A cysteine on one of the target's helices sits at the heart of this site, with a second cysteine about a turn away and strands and loops on the flanks. The target is a LysR family transcriptional regulator from Bacillales, possibly just one domain of it, and the binder is an 85-residue minibinder. None of these designs has been made or assayed, so every structure and binding effect is a prediction.

Target sequence: MELRHLKTFKAVVDAGGFRKAAEHLGYAQSTITSHIQLLEEELESPLFDRLGKKTILTETGRRFLPYAIQFLKLYEKAKEIREDDECPTGTLTIAAPESLTVYRLPPVIHEYKQRYPQVEMVLKPSPNREALSRLRTGETDLVFLLESEWKDPDLVIKKLVDEPMVLITPPDHRFREISTSTLPALVEETFLYTEQGCSYRMLFEDYLQKNGIAPKTSVESWSVEAIKQCVMCGLGISLLPRIAVQSEIEEGKLAGIPWKEPHSVATVMAYHKDKWLSPALKAFLQMVNQHAIRW

Starting binder: MTKDELAELKAALLNGEITKLEAYIPESGQKAILEIKGNKAIIKFKGIPGPVSMSIDDLFDYSIKRKKNNEILEKFAEEYKKKNS

Modelled complex:
Amino acid sequence: MELRHLKTFKAVVDAGGFRKAAEHLGYAQSTITSHIQLLEEELESPLFDRLGKKTILTETGRRFLPYAIQFLKLYEKAKEIREDDECPTGTLTIAAPESLTVYRLPPVIHEYKQRYPQVEMVLKPSPNREALSRLRTGETDLVFLLESEWKDPDLVIKKLVDEPMVLITPPDHRFREISTSTLPALVEETFLYTEQGCSYRMLFEDYLQKNGIAPKTSVESWSVEAIKQCVMCGLGISLLPRIAVQSEIEEGKLAGIPWKEPHSVATVMAYHKDKWLSPALKAFLQMVNQHAIRW
Amino acid sequence: MTKDELAELKAALLNGEITKLEAYIPESGQKAILEIKGNKAIIKFKGIPGPVSMSIDDLFDYSIKRKKNNEILEKFAEEYKKKNS
Repeated sequence: MELRHLKTFKAVVDAGGFRKAAEHLGYAQSTITSHIQLLEEELESPLFDRLGKKTILTETGRRFLPYAIQFLKLYEKAKEIREDDECPTGTLTIAAPESLTVYRLPPVIHEYKQRYPQVEMVLKPSPNREALSRLRTGETDLVFLLESEWKDPDLVIKKLVDEPMVLITPPDHRFREISTSTLPALVEETFLYTEQGCSYRMLFEDYLQKNGIAPKTSVESWSVEAIKQCVMCGLGISLLPRIAVQSEIEEGKLAGIPWKEPHSVATVMAYHKDKWLSPALKAFLQMVNQHAIRW
Repeated sequence: MTKDELAELKAALLNGEITKLEAYIPESGQKAILEIKGNKAIIKFKGIPGPVSMSIDDLFDYSIKRKKNNEILEKFAEEYKKKNS
């Protein structure tokens, strides 16, 4: 098993085909095929299926991909040994939901890039499910999540801060609290949701179900900013993290009803328990912890 | 805005007479674009990614139930009237 064969494997996956991988790597396509065949011989299993025009990973290929990524990352980290240990290099890939990429992470990333300019930061806004999937495949080094309760035997998970939730409404909305007297009015509201799989969407949907409330109308948008505009314009109401709506509430463009559920949403960070913590990743974790004290 | 004005706009959207309207929305400070695709109303805000989609029926039913016209429908109805005057 050679690193050039692993590079070829990843290039075929990333490009979606042998020909495109050959073009990218500057190899003949027969070289690409040879590299993949040598890997398949060593693993005693095929890594790709050919289904018409498509090149698709087998189950073995899908299981191997995260290891191939980790080998290539470790190789890049090993090349850094010849550099000053106080000057981390390489690429740090982070996944987080849109709200955290806008409202929590930018100051951390800004300071990190100033102190460690030789580390390339890749920030991937992602829903929780996609972020966790990329963490398990090794495509991302670290994830941030908005979760109410989270345990996983394969992950190191750290809660950074509780995230208060707020039901946003137009400024002159007909009710100012969620209580027994206001619950029936919620049936008549249009609810503007983020994408499915969002923890605070699930929290709100569970609350409504437990109280026998089935909203007649709901709308979905992936854009928190579009949701805020719709609420300002009187098209509905939404449950969002306070950090995402604080300024609009302070400006009087939105009203906010604090969400007082037993289950809290928190900003958490997680990485795989078996992940090698590079100098770049260790430095980032320390900086996150320093910033989170002030969150 | 009157109930008749809302019904006129709704009918024009449903029958395909109007498929696109633009209006400035003072409450948000944004230009909004209403587009019709099939039975869906697509609402976009200039400079903000992510369109919002809902049925035409839901858009108008929500306004009626609240007993207050939403500000965005008011502005689109005004623009519709300008086109027909």

That cysteine is C233, and the binder surrounds it with I25, F45 and I72. Binder I48 and V52 cover more of the same helix, while M54 and Y62 reach the neighbouring strand and loops. Each round mutates the best design so far, which I call the template.

The first round, R66→Q, leaves the prediction essentially unchanged. In its binder loop, the arginine only grazes target P170, H173, E189 and G234, whereas glutamine hydrogen-bonds to target R174. The new bond brings no net gain, and the template keeps R66.

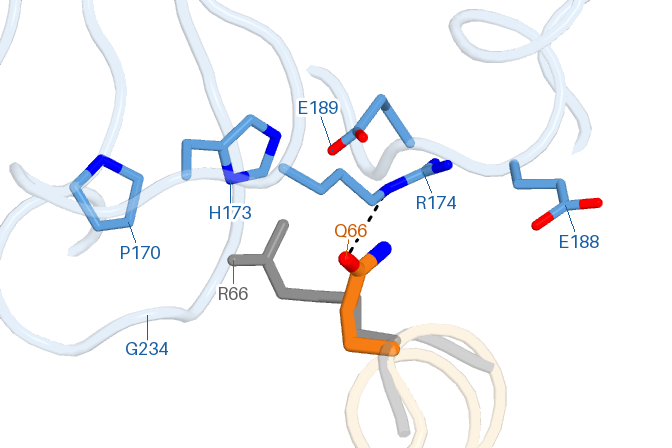
R66→Q near target P170, H173, R174 and E189, with the old side chain gray, the new one orange and target residues blue. Each close-up shows one of several predicted models, with close polar atoms joined by dashes; the discussion ignores those that don't recur across predictions.

Y62→K, in the binder's second helix, comes out about level with the template. The tyrosine hydrogen-bonds to target E189 and lies against E189, T190, L235 and G236, while the lysine finds no lasting partner. Those ring contacts look substantial but appear dispensable. The mutation is set aside.

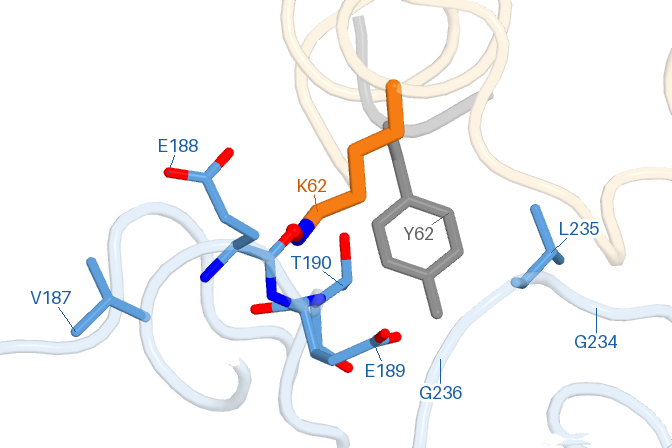
Y62→K beside target E189, T190, L235 and G236.

Round three pairs F45→L with G50→E, and the variant is predicted to bind far worse. In the template, F45 projects from the third strand onto target Q229, C230 and C233, and the loop residue G50 skims S221, W222, S223 and A226. The variant cannot be placed reliably on the target. Leucine may cover the helix too sparsely, or glutamate may crowd the loop, but the two effects cannot be separated. Both mutations are dropped.

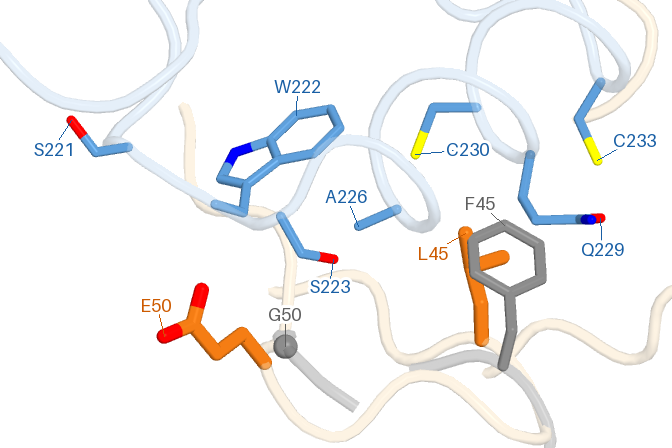
F45→L and G50→E, with target S221 to S223, A226, Q229, C230 and C233.

Q30→R together with Y62→K is superior by the score. Position 30, on the second strand, only brushes target Q229 with either side chain. This time K62 rests against target E188 and E189 and hydrogen-bonds to their backbone, a reasonable place for a positive charge. Since Y62→K alone was neutral, the gain seems to need R30, although its contacts do not show why and it is never tried with Y62. The double mutant becomes the template.

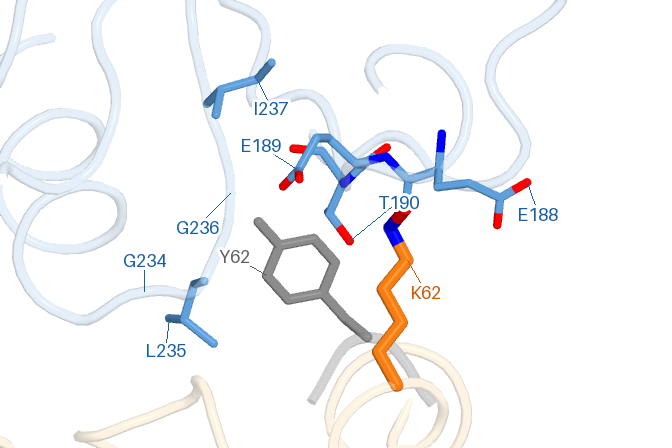
Y62→K among target E188, E189, T190 and L235.

With F45→Y and V52→L, the design falls far behind in the prediction. V52, on the fourth strand, normally sits against target A226 and C230, and F45 shares the C230 contact. No trustworthy binding mode emerges for the variant. Both side chains grow, and tyrosine brings a hydroxyl to a largely nonpolar patch, so crowding or an unsatisfied polar group could be responsible. Neither mutation is kept.

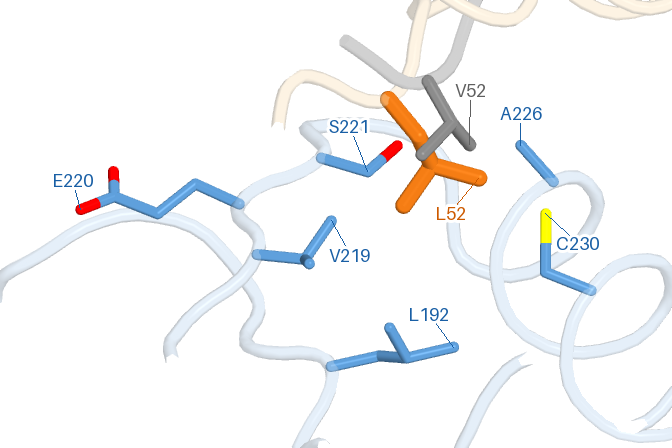
V52→L facing target L192, V219, A226 and C230.

N69→D makes no appreciable difference to the score. This binder loop residue gives up a faint touch on target G234. Elsewhere, binder D58 trades its packing against target T217 for a salt bridge to K216. These peripheral changes seem either to cancel or to matter little, and N69 stays.

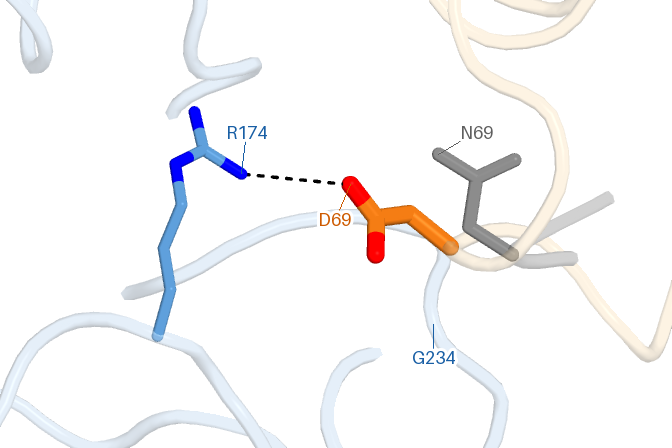
N69→D near target R174 and G234.

In round seven, E27→A is predicted to bind better. Glutamate and alanine alike make only glancing contact with target M232 from this binder loop, so no new interaction explains the gain. Removing a carboxylate from beside a nonpolar methionine may lower the cost of shedding water. A27 joins the template.

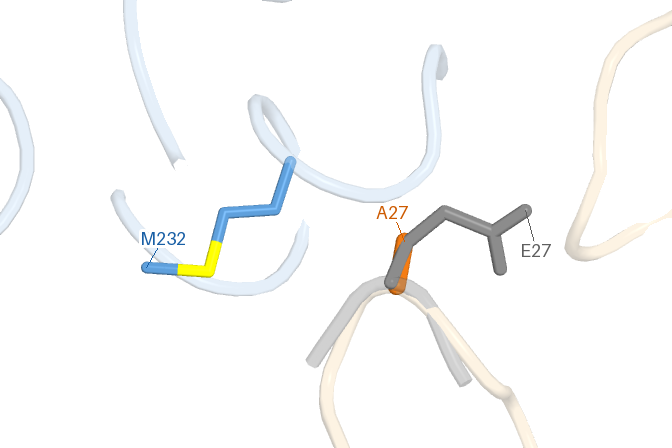
E27→A next to target M232.

G50→A is inferior by the score. The added methyl group presses on target S223, which glycine only skimmed, and binder P49 loses its backbone hydrogen bond to that serine. Binder R30 now packs against target Q229, but this does not make up the difference. I infer that the loop needs glycine's small size or backbone freedom to seat properly, which would also fit the earlier variant carrying E50. The glycine is retained.

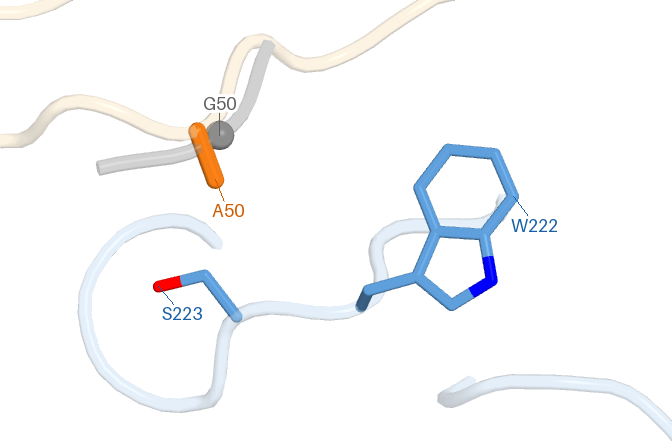
G50→A beside target W222 and S223.

The combination of I43→R and F45→D is predicted to bind far worse, with no dependable pose. Both positions lie on the third strand, where I43 lightly touches target L235 and F45 covers Q229, C230 and C233. Putting charges here would probably strip away hydrophobic packing and might destabilize the binder's own sheet. Neither mutation can be blamed individually, and the template stands.

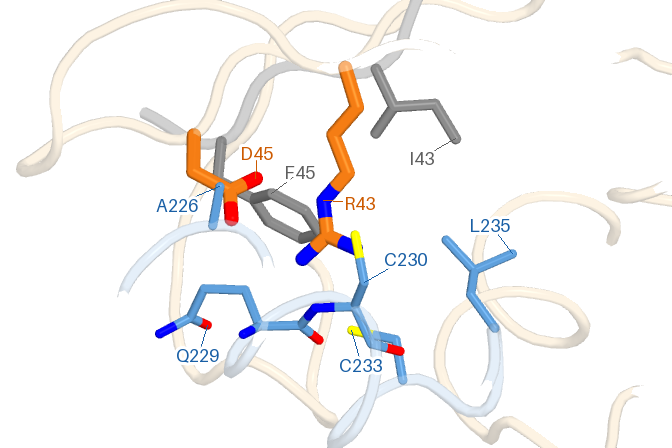
F45→D and I43→R laid onto the template's pose, with target A226, Q229, C230, C233 and L235.

P49→Y comes out behind in the prediction. In the template, this loop proline lies against target W222 and makes the backbone hydrogen bond to S223. Tyrosine keeps the bond but loses the tryptophan contact, despite its larger ring. Proline probably offers both a compact surface for the indole and a stiffer loop, and it remains in place.

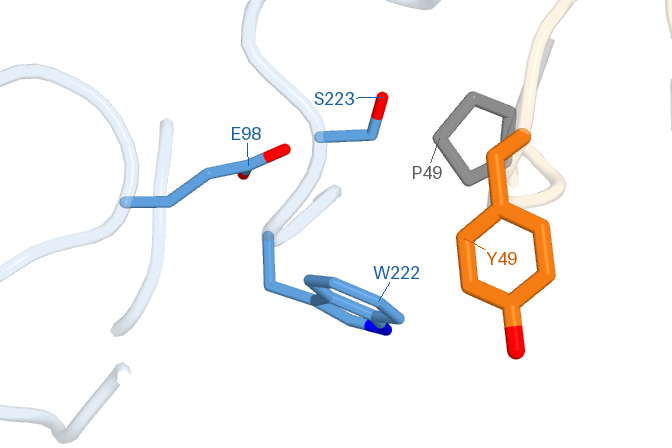
P49→Y with target E98, W222 and S223.

Round eleven, A27→D, is predicted to bind worse. The contact with target M232 remains marginal, and farther off, binder K62 loses its hydrogen bond to the backbone of target E188. Both acidic residues now rank below alanine at position 27, suggesting that negative charge is unwelcome here, though the local contacts do not settle the reason. Alanine stays.

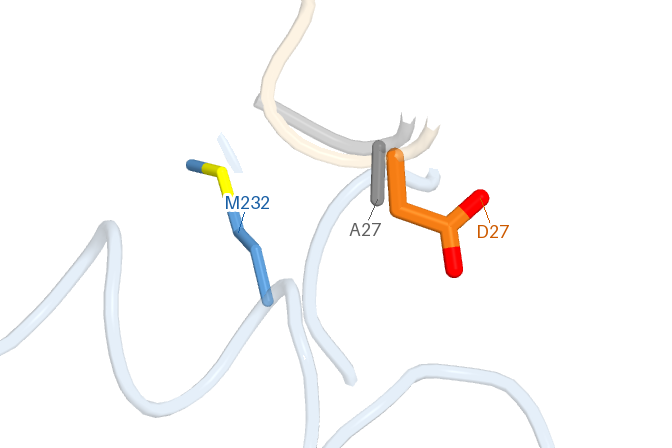
A27→D next to target M232.

M54→F with N70→S comes out ahead in the prediction. From the fourth strand, methionine reached only target V219, whereas phenylalanine spans L192, V219, C230 and L235, filling out a hydrophobic patch between the target's sheet and helix. In its loop, S70 lies against target G234 just as the asparagine did. A backbone hydrogen bond from binder P51 to target S221 is lost along the way. The broader aromatic packing is the likelier source of the gain, but neither mutation is tested alone. Both enter the template.

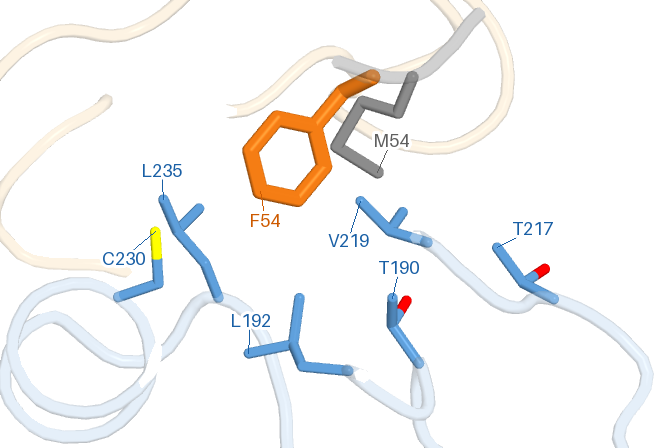
M54→F among target L192, V219, C230 and L235.

K46→E is on a par with the template by the score. Neither side chain makes a persistent target contact from this binder loop, which probably explains why a full charge reversal goes unnoticed. K46 is kept.

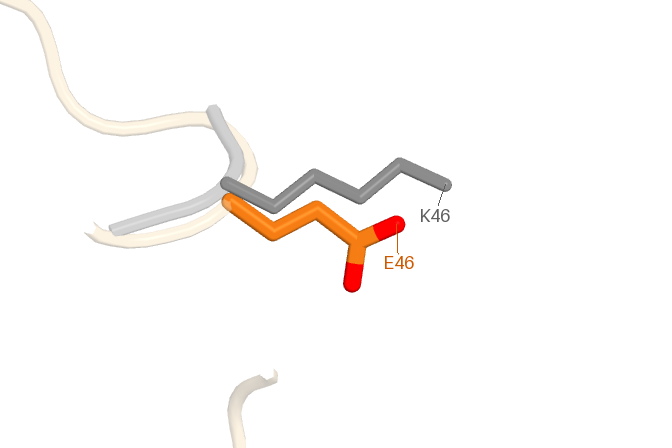
K46→E, with no target residue close enough to be drawn.

E35→D and D58→N together leave predicted binding about where it was. Position 35, on the second strand, does not engage the target in either form. In the second helix, N58 leans on target T217 as the aspartate did, so that contact apparently does not need a charge. The pair is not carried forward.

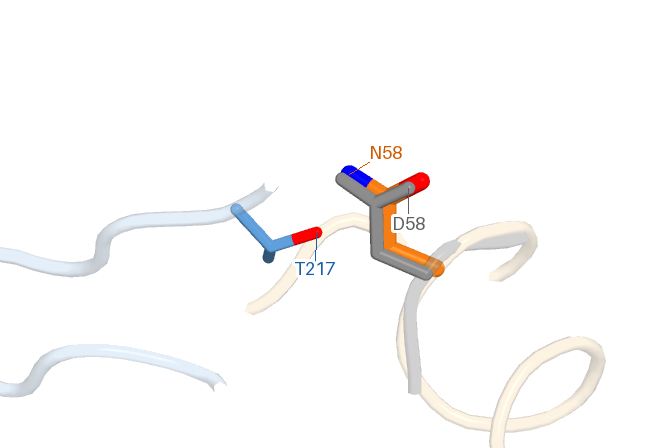
D58→N beside target T217.

S63→Q with L73→I also comes out level in the prediction. These residues, in the binder's second and third helices, previously had no stable target contact. Q63 now just reaches target G234 and I73 just reaches L235, seemingly too lightly to count. The template is unchanged.

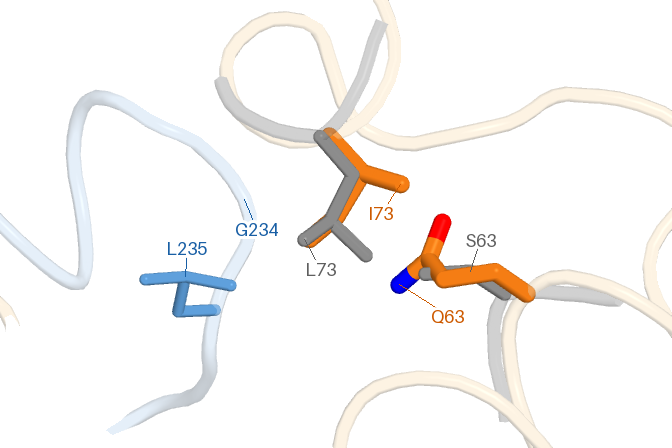
L73→I and S63→Q near target G234 and L235.

The best design overall is the one from round twelve. It carries E27→A, Q30→R, M54→F, Y62→K and N70→S, has a confidently modelled interface, and is predicted to bind far better than the starting binder.

Final binder: MTKDELAELKAALLNGEITKLEAYIPASGRKAILEIKGNKAIIKFKGIPGPVSFSIDDLFDKSIKRKKNSEILEKFAEEYKKKNS

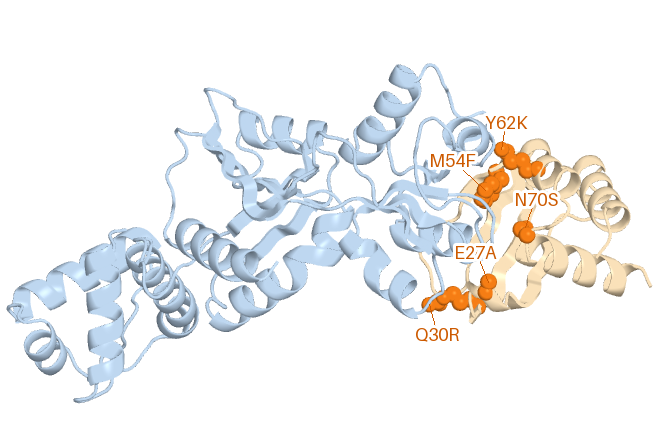
The final complex, with the target pale blue, the binder pale orange and the side chains that differ from the start as orange spheres.

For this target, the predictions favor a close hydrophobic fit over the helix bearing A226, Q229, C230 and C233. Binder F45 lies at the centre, surrounded by I25, I48, V52 and I72, while S28 hydrogen-bonds to target Q229. Every variant that replaces F45 fares far worse, though always alongside a second mutation, so the cautious choice is to keep that ring and avoid extra bulk or charge around it. An aromatic side chain at binder position 54, present in the best design, extends the packing to target L192, V219 and L235.

At target W222 and S223, the predictions favor binder P49 followed by G50, with the proline against the indole and its backbone bonded to the serine. Even a methyl group at position 50 carries a predicted cost. Near target M232, they prefer alanine at binder position 27 to either acid.

The polar rim is more forgiving. In the final model, binder K62, adopted together with R30, meets target E188 and E189, and R66 forms a salt bridge with E189. Basic side chains suit that acidic edge, yet neither position shows a strict need for one. Isolated hydrogen bonds and light touches around the rim earn little in these predictions, so the packing over the helix and the shape of the proline-glycine loop deserve attention first.